# Fitting a helical minibinder to a fibronectin type-III domain

How can a pair of helices grip a surface where greasy side chains, displayed on strands, lie right beside charged ones? Covering hydrocarbon is favorable, but taking water away from a charge is costly unless a polar partner replaces it. That was the problem posed by our target, a fibronectin type-III domain-containing protein from diatoms (Bacillariophyta).

The target sequence: MSASIPAGPKPELIEATETTISVEFKPISSIDKYELEWKQIEHQWDTKPVGSISLSVQGEGKLVTGEAIDLLPGMTYCVRSYCINSDGLKGTPGPELIIDTEQVGCTPKSEKSCGCIIQ

The starting minibinder, 66 residues long: NALRIFLRMLPQFLEHLAQKYEILRQYFVQQVGPGNKEEIDRQLEEYVENRIKRFMIQVRKAIAAL

Predicted structure:
Amino acid sequence: MSASIPAGPKPELIEATETTISVEFKPISSIDKYELEWKQIEHQWDTKPVGSISLSVQGEGKLVTGEAIDLLPGMTYCVRSYCINSDGLKGTPGPELIIDTEQVGCTPKSEKSCGCIIQ
Amino acid sequence: NALRIFLRMLPQFLEHLAQKYEILRQYFVQQVGPGNKEEIDRQLEEYVENRIKRFMIQVRKAIAAL
Repeated sequence: MSASIPAGPKPELIEATETTISVEFKPISSIDKYELEWKQIEHQWDTKPVGSISLSVQGEGKLVTGEAIDLLPGMTYCVRSYCINSDGLKGTPGPELIIDTEQVGCTPKSEKSCGCIIQ
Repeated sequence: NALRIFLRMLPQFLEHLAQKYEILRQYFVQQVGPGNKEEIDRQLEEYVENRIKRFMIQVRKAIAAL
């Protein structure tokens, strides 16, 4: 008998830096806890390392926000969420956000100018 | 001057995008099956659109840092 836990919402990008990806999503009715998971695209979801954090709804009508941390620069990450029901059970993973972290030191958007982009 | 910066950044961006595109195509085929071409194309289009948007932000920052 499957639990009727909805799939997690697709995370929407707020900002990506060289080492973090910040996301938000609209919470689903009756679900007040979520898990955010992330991995490099080359890695598998069922192996390590996969990052995760727990997220909670902060108030009626407010978006849930979360941040993947300790990421490598210039890498492609997959980010997804789960709903967690009142019994602490996770539903199915939602659709993935696929986004790249910023490159270090050789991109014009770094905190320092870098000539590596301009040959 | 702004055009020169753009023209220097564009070839590397296109090369990386082409490499990432193929990696992502294979990833989506594995996830949803090769027969679900509409979903695969939708996912790839979303990725490409986001990458172009962020590339243009990088270009604007490079021009502003000049």

Every structure and binding verdict here came from computation, not from measurement. Each step made one substitution in the binder and was compared with the incumbent, the best design so far.

## 1. Glu46→Val

We began on binder helix 2, where Glu46 only grazed target Lys10. The predicted binding outlook for Glu46→Val was neutral, and the starting design stayed. Valine found no lasting contact and the pose shifted, suggesting that the glutamate had contributed little.

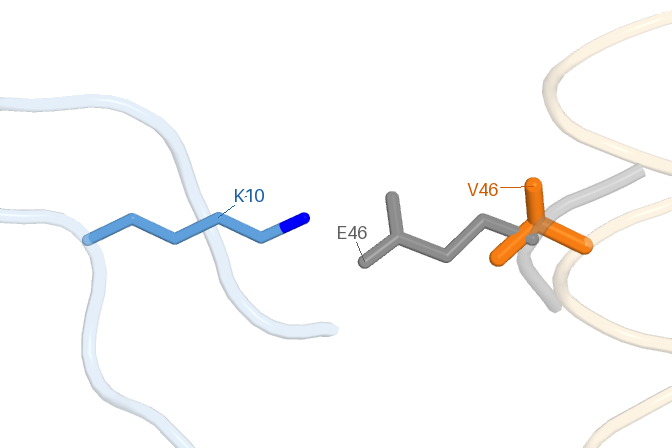
Glu46→Val near target Lys10, with the old side chain in gray, the new one in orange and the target in blue. Only one of the repeated predictions is pictured each time, with dashes for its possible hydrogen bonds; only those that persist from model to model count as bonds in the text.

## 2. Ala65→Ser

Ala65, at the end of binder helix 2, had no stable partner on the target. With serine there, the modelled complex seemed about as tightly bound, so alanine remained. Serine was likewise unengaged.

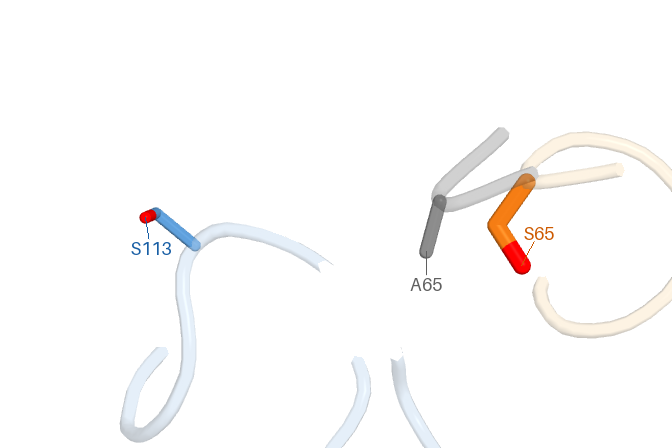
Ala65→Ser, shown with target Ser113.

## 3. Tyr47→Arg

Tyr47, on binder helix 2, lay against target Asp100 and hydrogen-bonded to it. Predictions for Tyr47→Arg suggested poorer binding, and it was dropped. The variant could not be placed reliably on the target. Apparently a positive charge near that aspartate was no replacement for the ring and its hydroxyl.

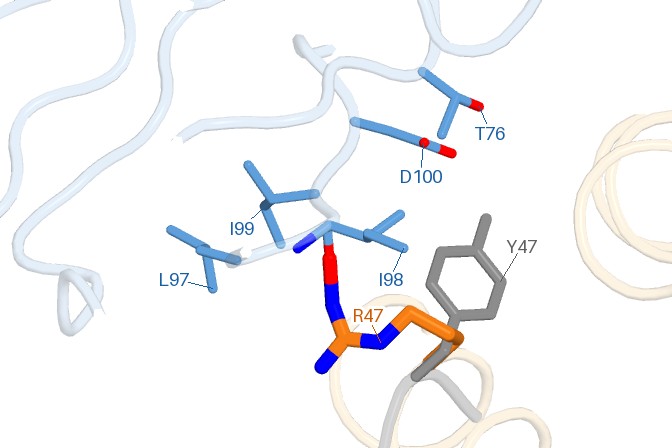
Tyr47→Arg, with target Thr76 and Leu97 through Asp100.

## 4. Lys20→Arg

Over on binder helix 1, Lys20 rested on target Thr76 and donated a hydrogen bond to it. Following Lys20→Arg, the complex was predicted to be more stable, and this became the incumbent.

Arginine kept that hydrogen bond and added a salt bridge to target Glu42, probably because its broad guanidinium group can serve neighboring partners at once. Elsewhere, binder His16 gained contact with target Gln103 and Gly74, including a hydrogen bond to the glycine backbone, while binder Ile23 eased off target Ile41.

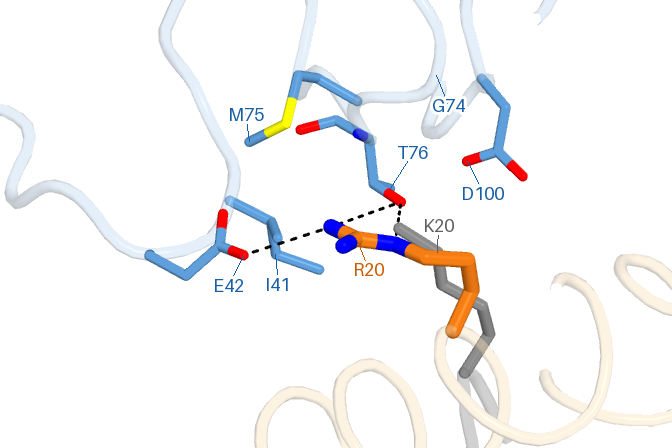
Lys20→Arg, with target residues including Glu42, Gly74 and Thr76.

## 5. Ile23→Gln

Ile23, on binder helix 1, now merely brushed target Ile41 and Glu42. The computed binding outlook for Ile23→Gln was strongly negative, so isoleucine stayed. No trustworthy pose emerged. Such faint contacts did not explain so large a loss; perhaps isoleucine supported the binder's own fold.

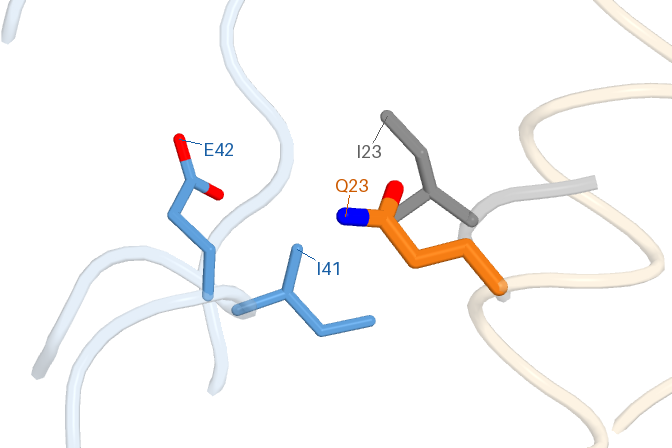
Ile23→Gln beside target Ile41 and Glu42.

## 6. Tyr27→Lys

Tyr27, on binder helix 1, covered target Ile41, Cys78 and Ile98 and hydrogen-bonded to Glu96. With lysine, the modelled complex seemed more loosely bound, and the incumbent stood.

Lysine touched target Ile41 and formed a salt bridge with Glu42. The pose shifted, and although other contacts appeared, binder His16 let go of target Gly74 and Gln103. New charge pairs evidently could not repay the loss of a ring over this hydrophobic patch.

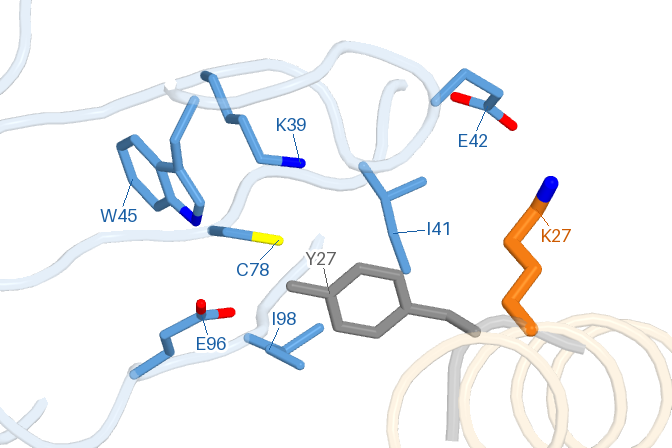
Tyr27→Lys, with target residues including Ile41, Glu42, Cys78, Glu96 and Ile98.

## 7. Arg54→Asn

Arg54, on binder helix 2, leaned on target Ile99, hydrogen-bonded to the Asp100 backbone and formed a salt bridge with Glu102. Predictions for Arg54→Asn suggested far better binding, and it was carried forward.

Asparagine nestled against target Leu13 and Ala16, hydrogen-bonding to the Ala16 backbone and to Glu102. Binder Arg20 gained a salt bridge to target Asp100, and binder Tyr47 and Arg51 settled onto target Ile98 and Ile99, respectively, though binder His16 lost target Gly74. A shorter polar side chain may have let the helix sit closer to the strands.

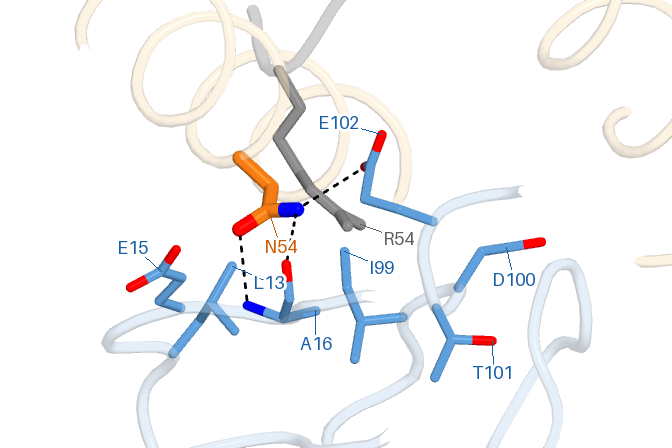
Arg54→Asn, with target residues including Leu13, Ala16, Ile99 and Glu102.

## 8. Ala18→Gln

Ala18, on binder helix 1, made no persistent target contact. Following Ala18→Gln, the complex was predicted to be about equally stable, and alanine was retained. Glutamine also stayed clear of the target.

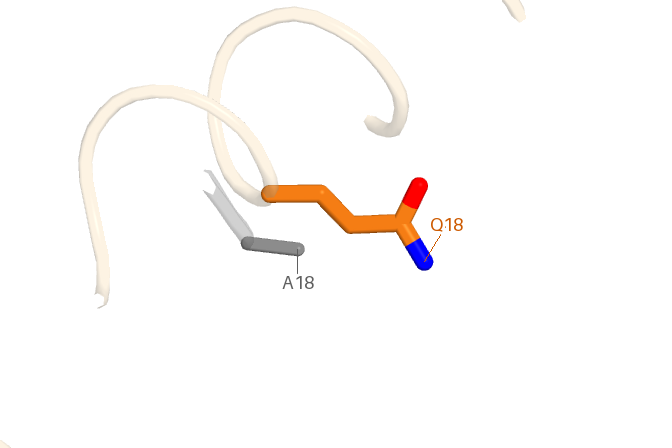
Ala18→Gln, with no target residue near enough to draw.

## 9. Arg51→Leu

Arg51, on binder helix 2, lay across target Ile99 and Asp100, forming a salt bridge with the latter. The predicted binding outlook for Arg51→Leu was neutral, leaving the incumbent in place.

Leucine still touched target Asp100, which gained a hydrogen bond from binder His16, while some packing elsewhere was lost. The salt bridge looked dispensable, possibly because histidine compensated.

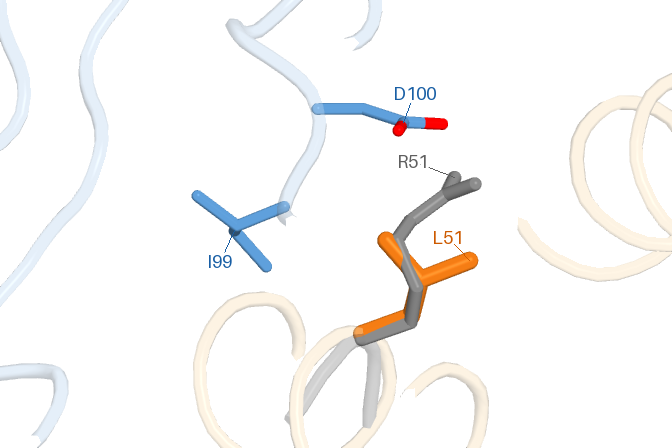
Arg51→Leu beside target Ile99 and Asp100.

## 10. Asn54→Val

Back at binder position 54, asparagine touched target Leu13 and hydrogen-bonded to Ala16 and Glu102. With valine, the modelled complex seemed more loosely bound, so asparagine stayed.

Valine rested on target Ala16 and Ile99 without those hydrogen bonds, and the pose moved, costing contacts along binder helix 1. Being short was apparently insufficient: the amide's polar interactions probably mattered too.

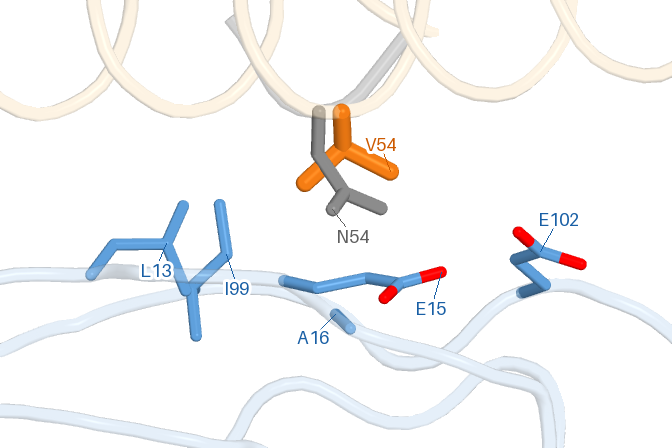
Asn54→Val, with target Leu13, Glu15, Ala16, Ile99 and Glu102.

## 11. Lys53→Arg

Lys53, on binder helix 2, hydrogen-bonded to the backbone of target Leu13. Predictions for Lys53→Arg suggested essentially unchanged binding, and lysine remained. Arginine made the same bond, so either donor seemed adequate.

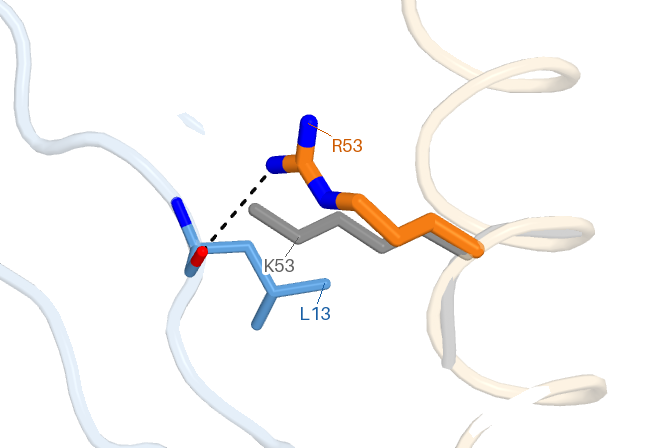
Lys53→Arg beside target Leu13.

## 12. Glu46→Tyr

By now, binder Glu46 had formed a salt bridge with target Lys10. Following Glu46→Tyr, the computed complex was about as stable, and the incumbent held. Tyrosine lay along target Lys10 and hydrogen-bonded to Glu12, plausibly an even trade at a position that had also tolerated valine.

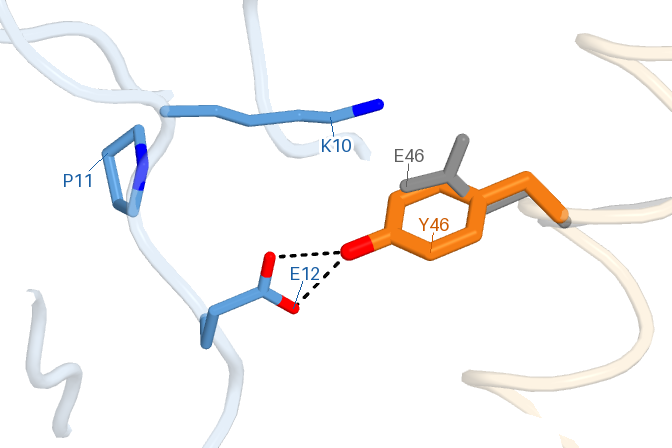
Glu46→Tyr, with target Lys10, Pro11 and Glu12.

## 13. Ala65→Gln

Binder Ala65 still had no regular target contact. The predicted binding outlook for Ala65→Gln was neutral, and it was not adopted. Like serine, glutamine found no partner, consistent with a position outside the interface.

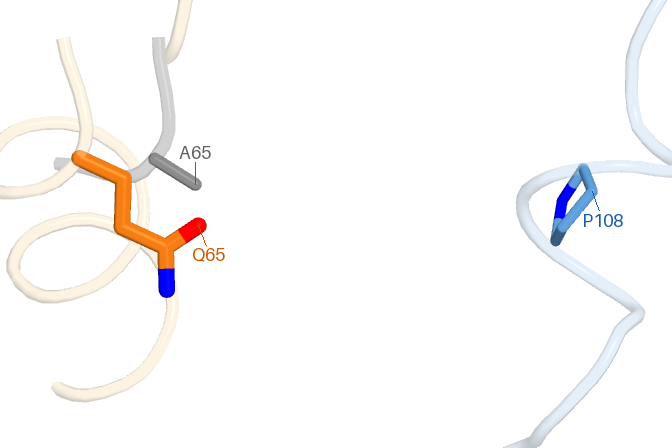
Ala65→Gln, shown with target Pro108.

## 14. Leu24→Phe

Leu24, on binder helix 1, sat against target Ile41 and Ile98. With phenylalanine, the modelled complex seemed more loosely bound, so leucine stayed.

The ring touched both isoleucines, and binder His16 regained target Gly74. However, binder Arg20 traded its salt bridge with target Asp100 for simple packing, and binder Tyr27 lost target Cys78 and its hydrogen bond to Glu96. The extra bulk may have crowded that neighboring tyrosine.

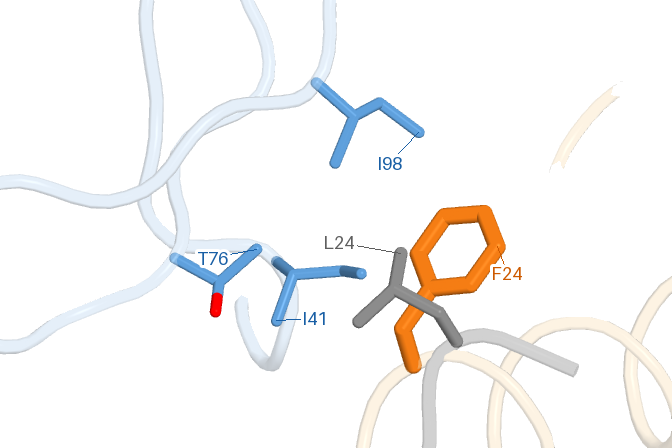
Leu24→Phe, with target Ile41, Thr76 and Ile98.

## 15. Leu24→Val

The same binder leucine, resting on target Ile41 and Ile98, next became valine. Predictions for Leu24→Val suggested better binding, and this became the incumbent.

Valine kept both contacts. Binder His16 and Arg20 changed just as they had with phenylalanine, so those shifts alone could not explain the gain. This time, though, binder Tyr27 kept its partners. The smaller side chain probably fitted the patch with less crowding.

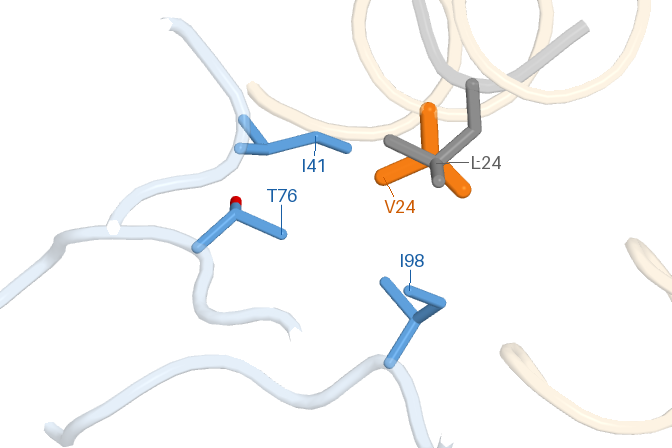
Leu24→Val, with target Ile41, Thr76 and Ile98.

## 16. Val24→Trp

Binder Val24 now spanned target Ile41 and Ile98. Following Val24→Trp, the complex was predicted to be less stable, and valine was kept. Tryptophan only skimmed target Ile41, and binder Arg20 came off target Asp100. The indole was presumably too large for the space.

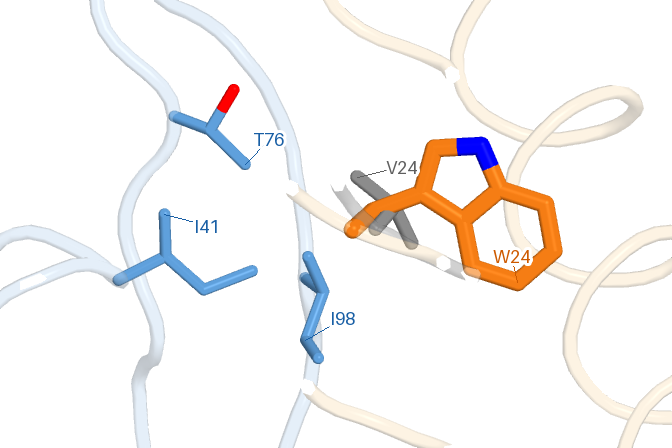
Val24→Trp, with target Ile41, Thr76 and Ile98.

## 17. Phe28→Ile

Phe28, a turn farther along binder helix 1, touched target Ile98. The computed binding outlook for Phe28→Ile was neutral, so phenylalanine remained. Isoleucine preserved the contact, suggesting that an aromatic ring was unnecessary here.

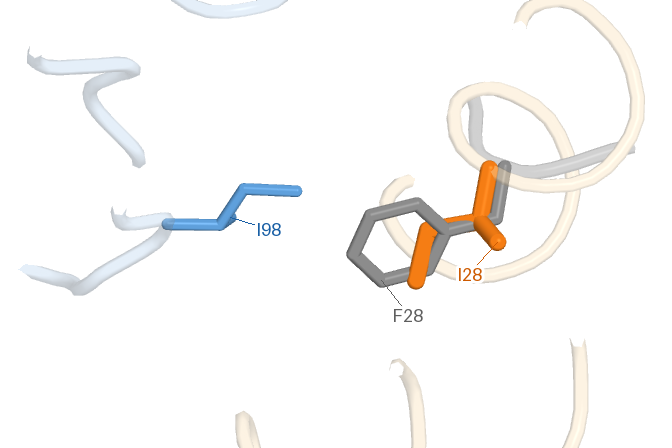
Phe28→Ile beside target Ile98.

## What the target asked of a binder

The best design carried Lys20→Arg, Leu24→Val and Arg54→Asn. Its interface was modelled with confidence, and it was predicted to bind far better than the start.

Its sequence: NALRIFLRMLPQFLEHLAQRYEIVRQYFVQQVGPGNKEEIDRQLEEYVENRIKNFMIQVRKAIAAL

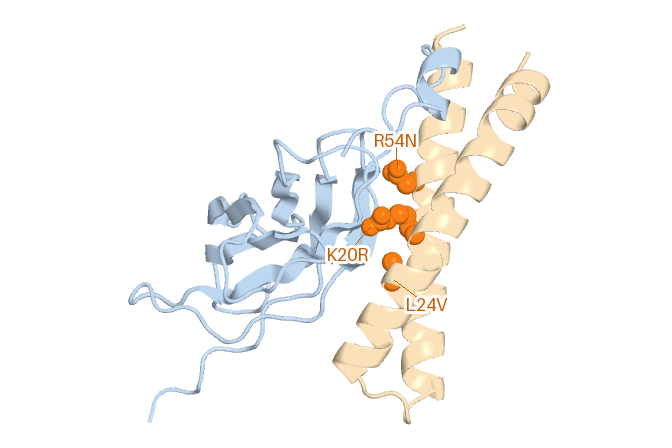
The final complex, with the target pale blue, the binder pale orange and side chains that differ from the start as orange spheres.

On binder helix 1, the predictions favored covering target Ile41 and Ile98 with a small hydrophobic residue at 24, tyrosine at 27, and either phenylalanine or isoleucine at 28. Beside that patch, they preferred arginine at 20, reaching target Glu42 and Thr76.

On binder helix 2, they favored tyrosine at 47 against target Asp100, and a short amide at 54 to link the target's Ala16 backbone and Glu102. Binder Ile57, Gln58 and Lys61 also met target Glu15 but, like binder His16, were never varied. Binder positions 18, 46, 51, 53 and 65 tolerated everything tried.

The changes to avoid in the binder, by these predictions, were bulky rings at 24, glutamine for the isoleucine at 23, long arginine or nonpolar valine at 54, and a positive side chain in place of either interface tyrosine, however inviting the nearby acids looked.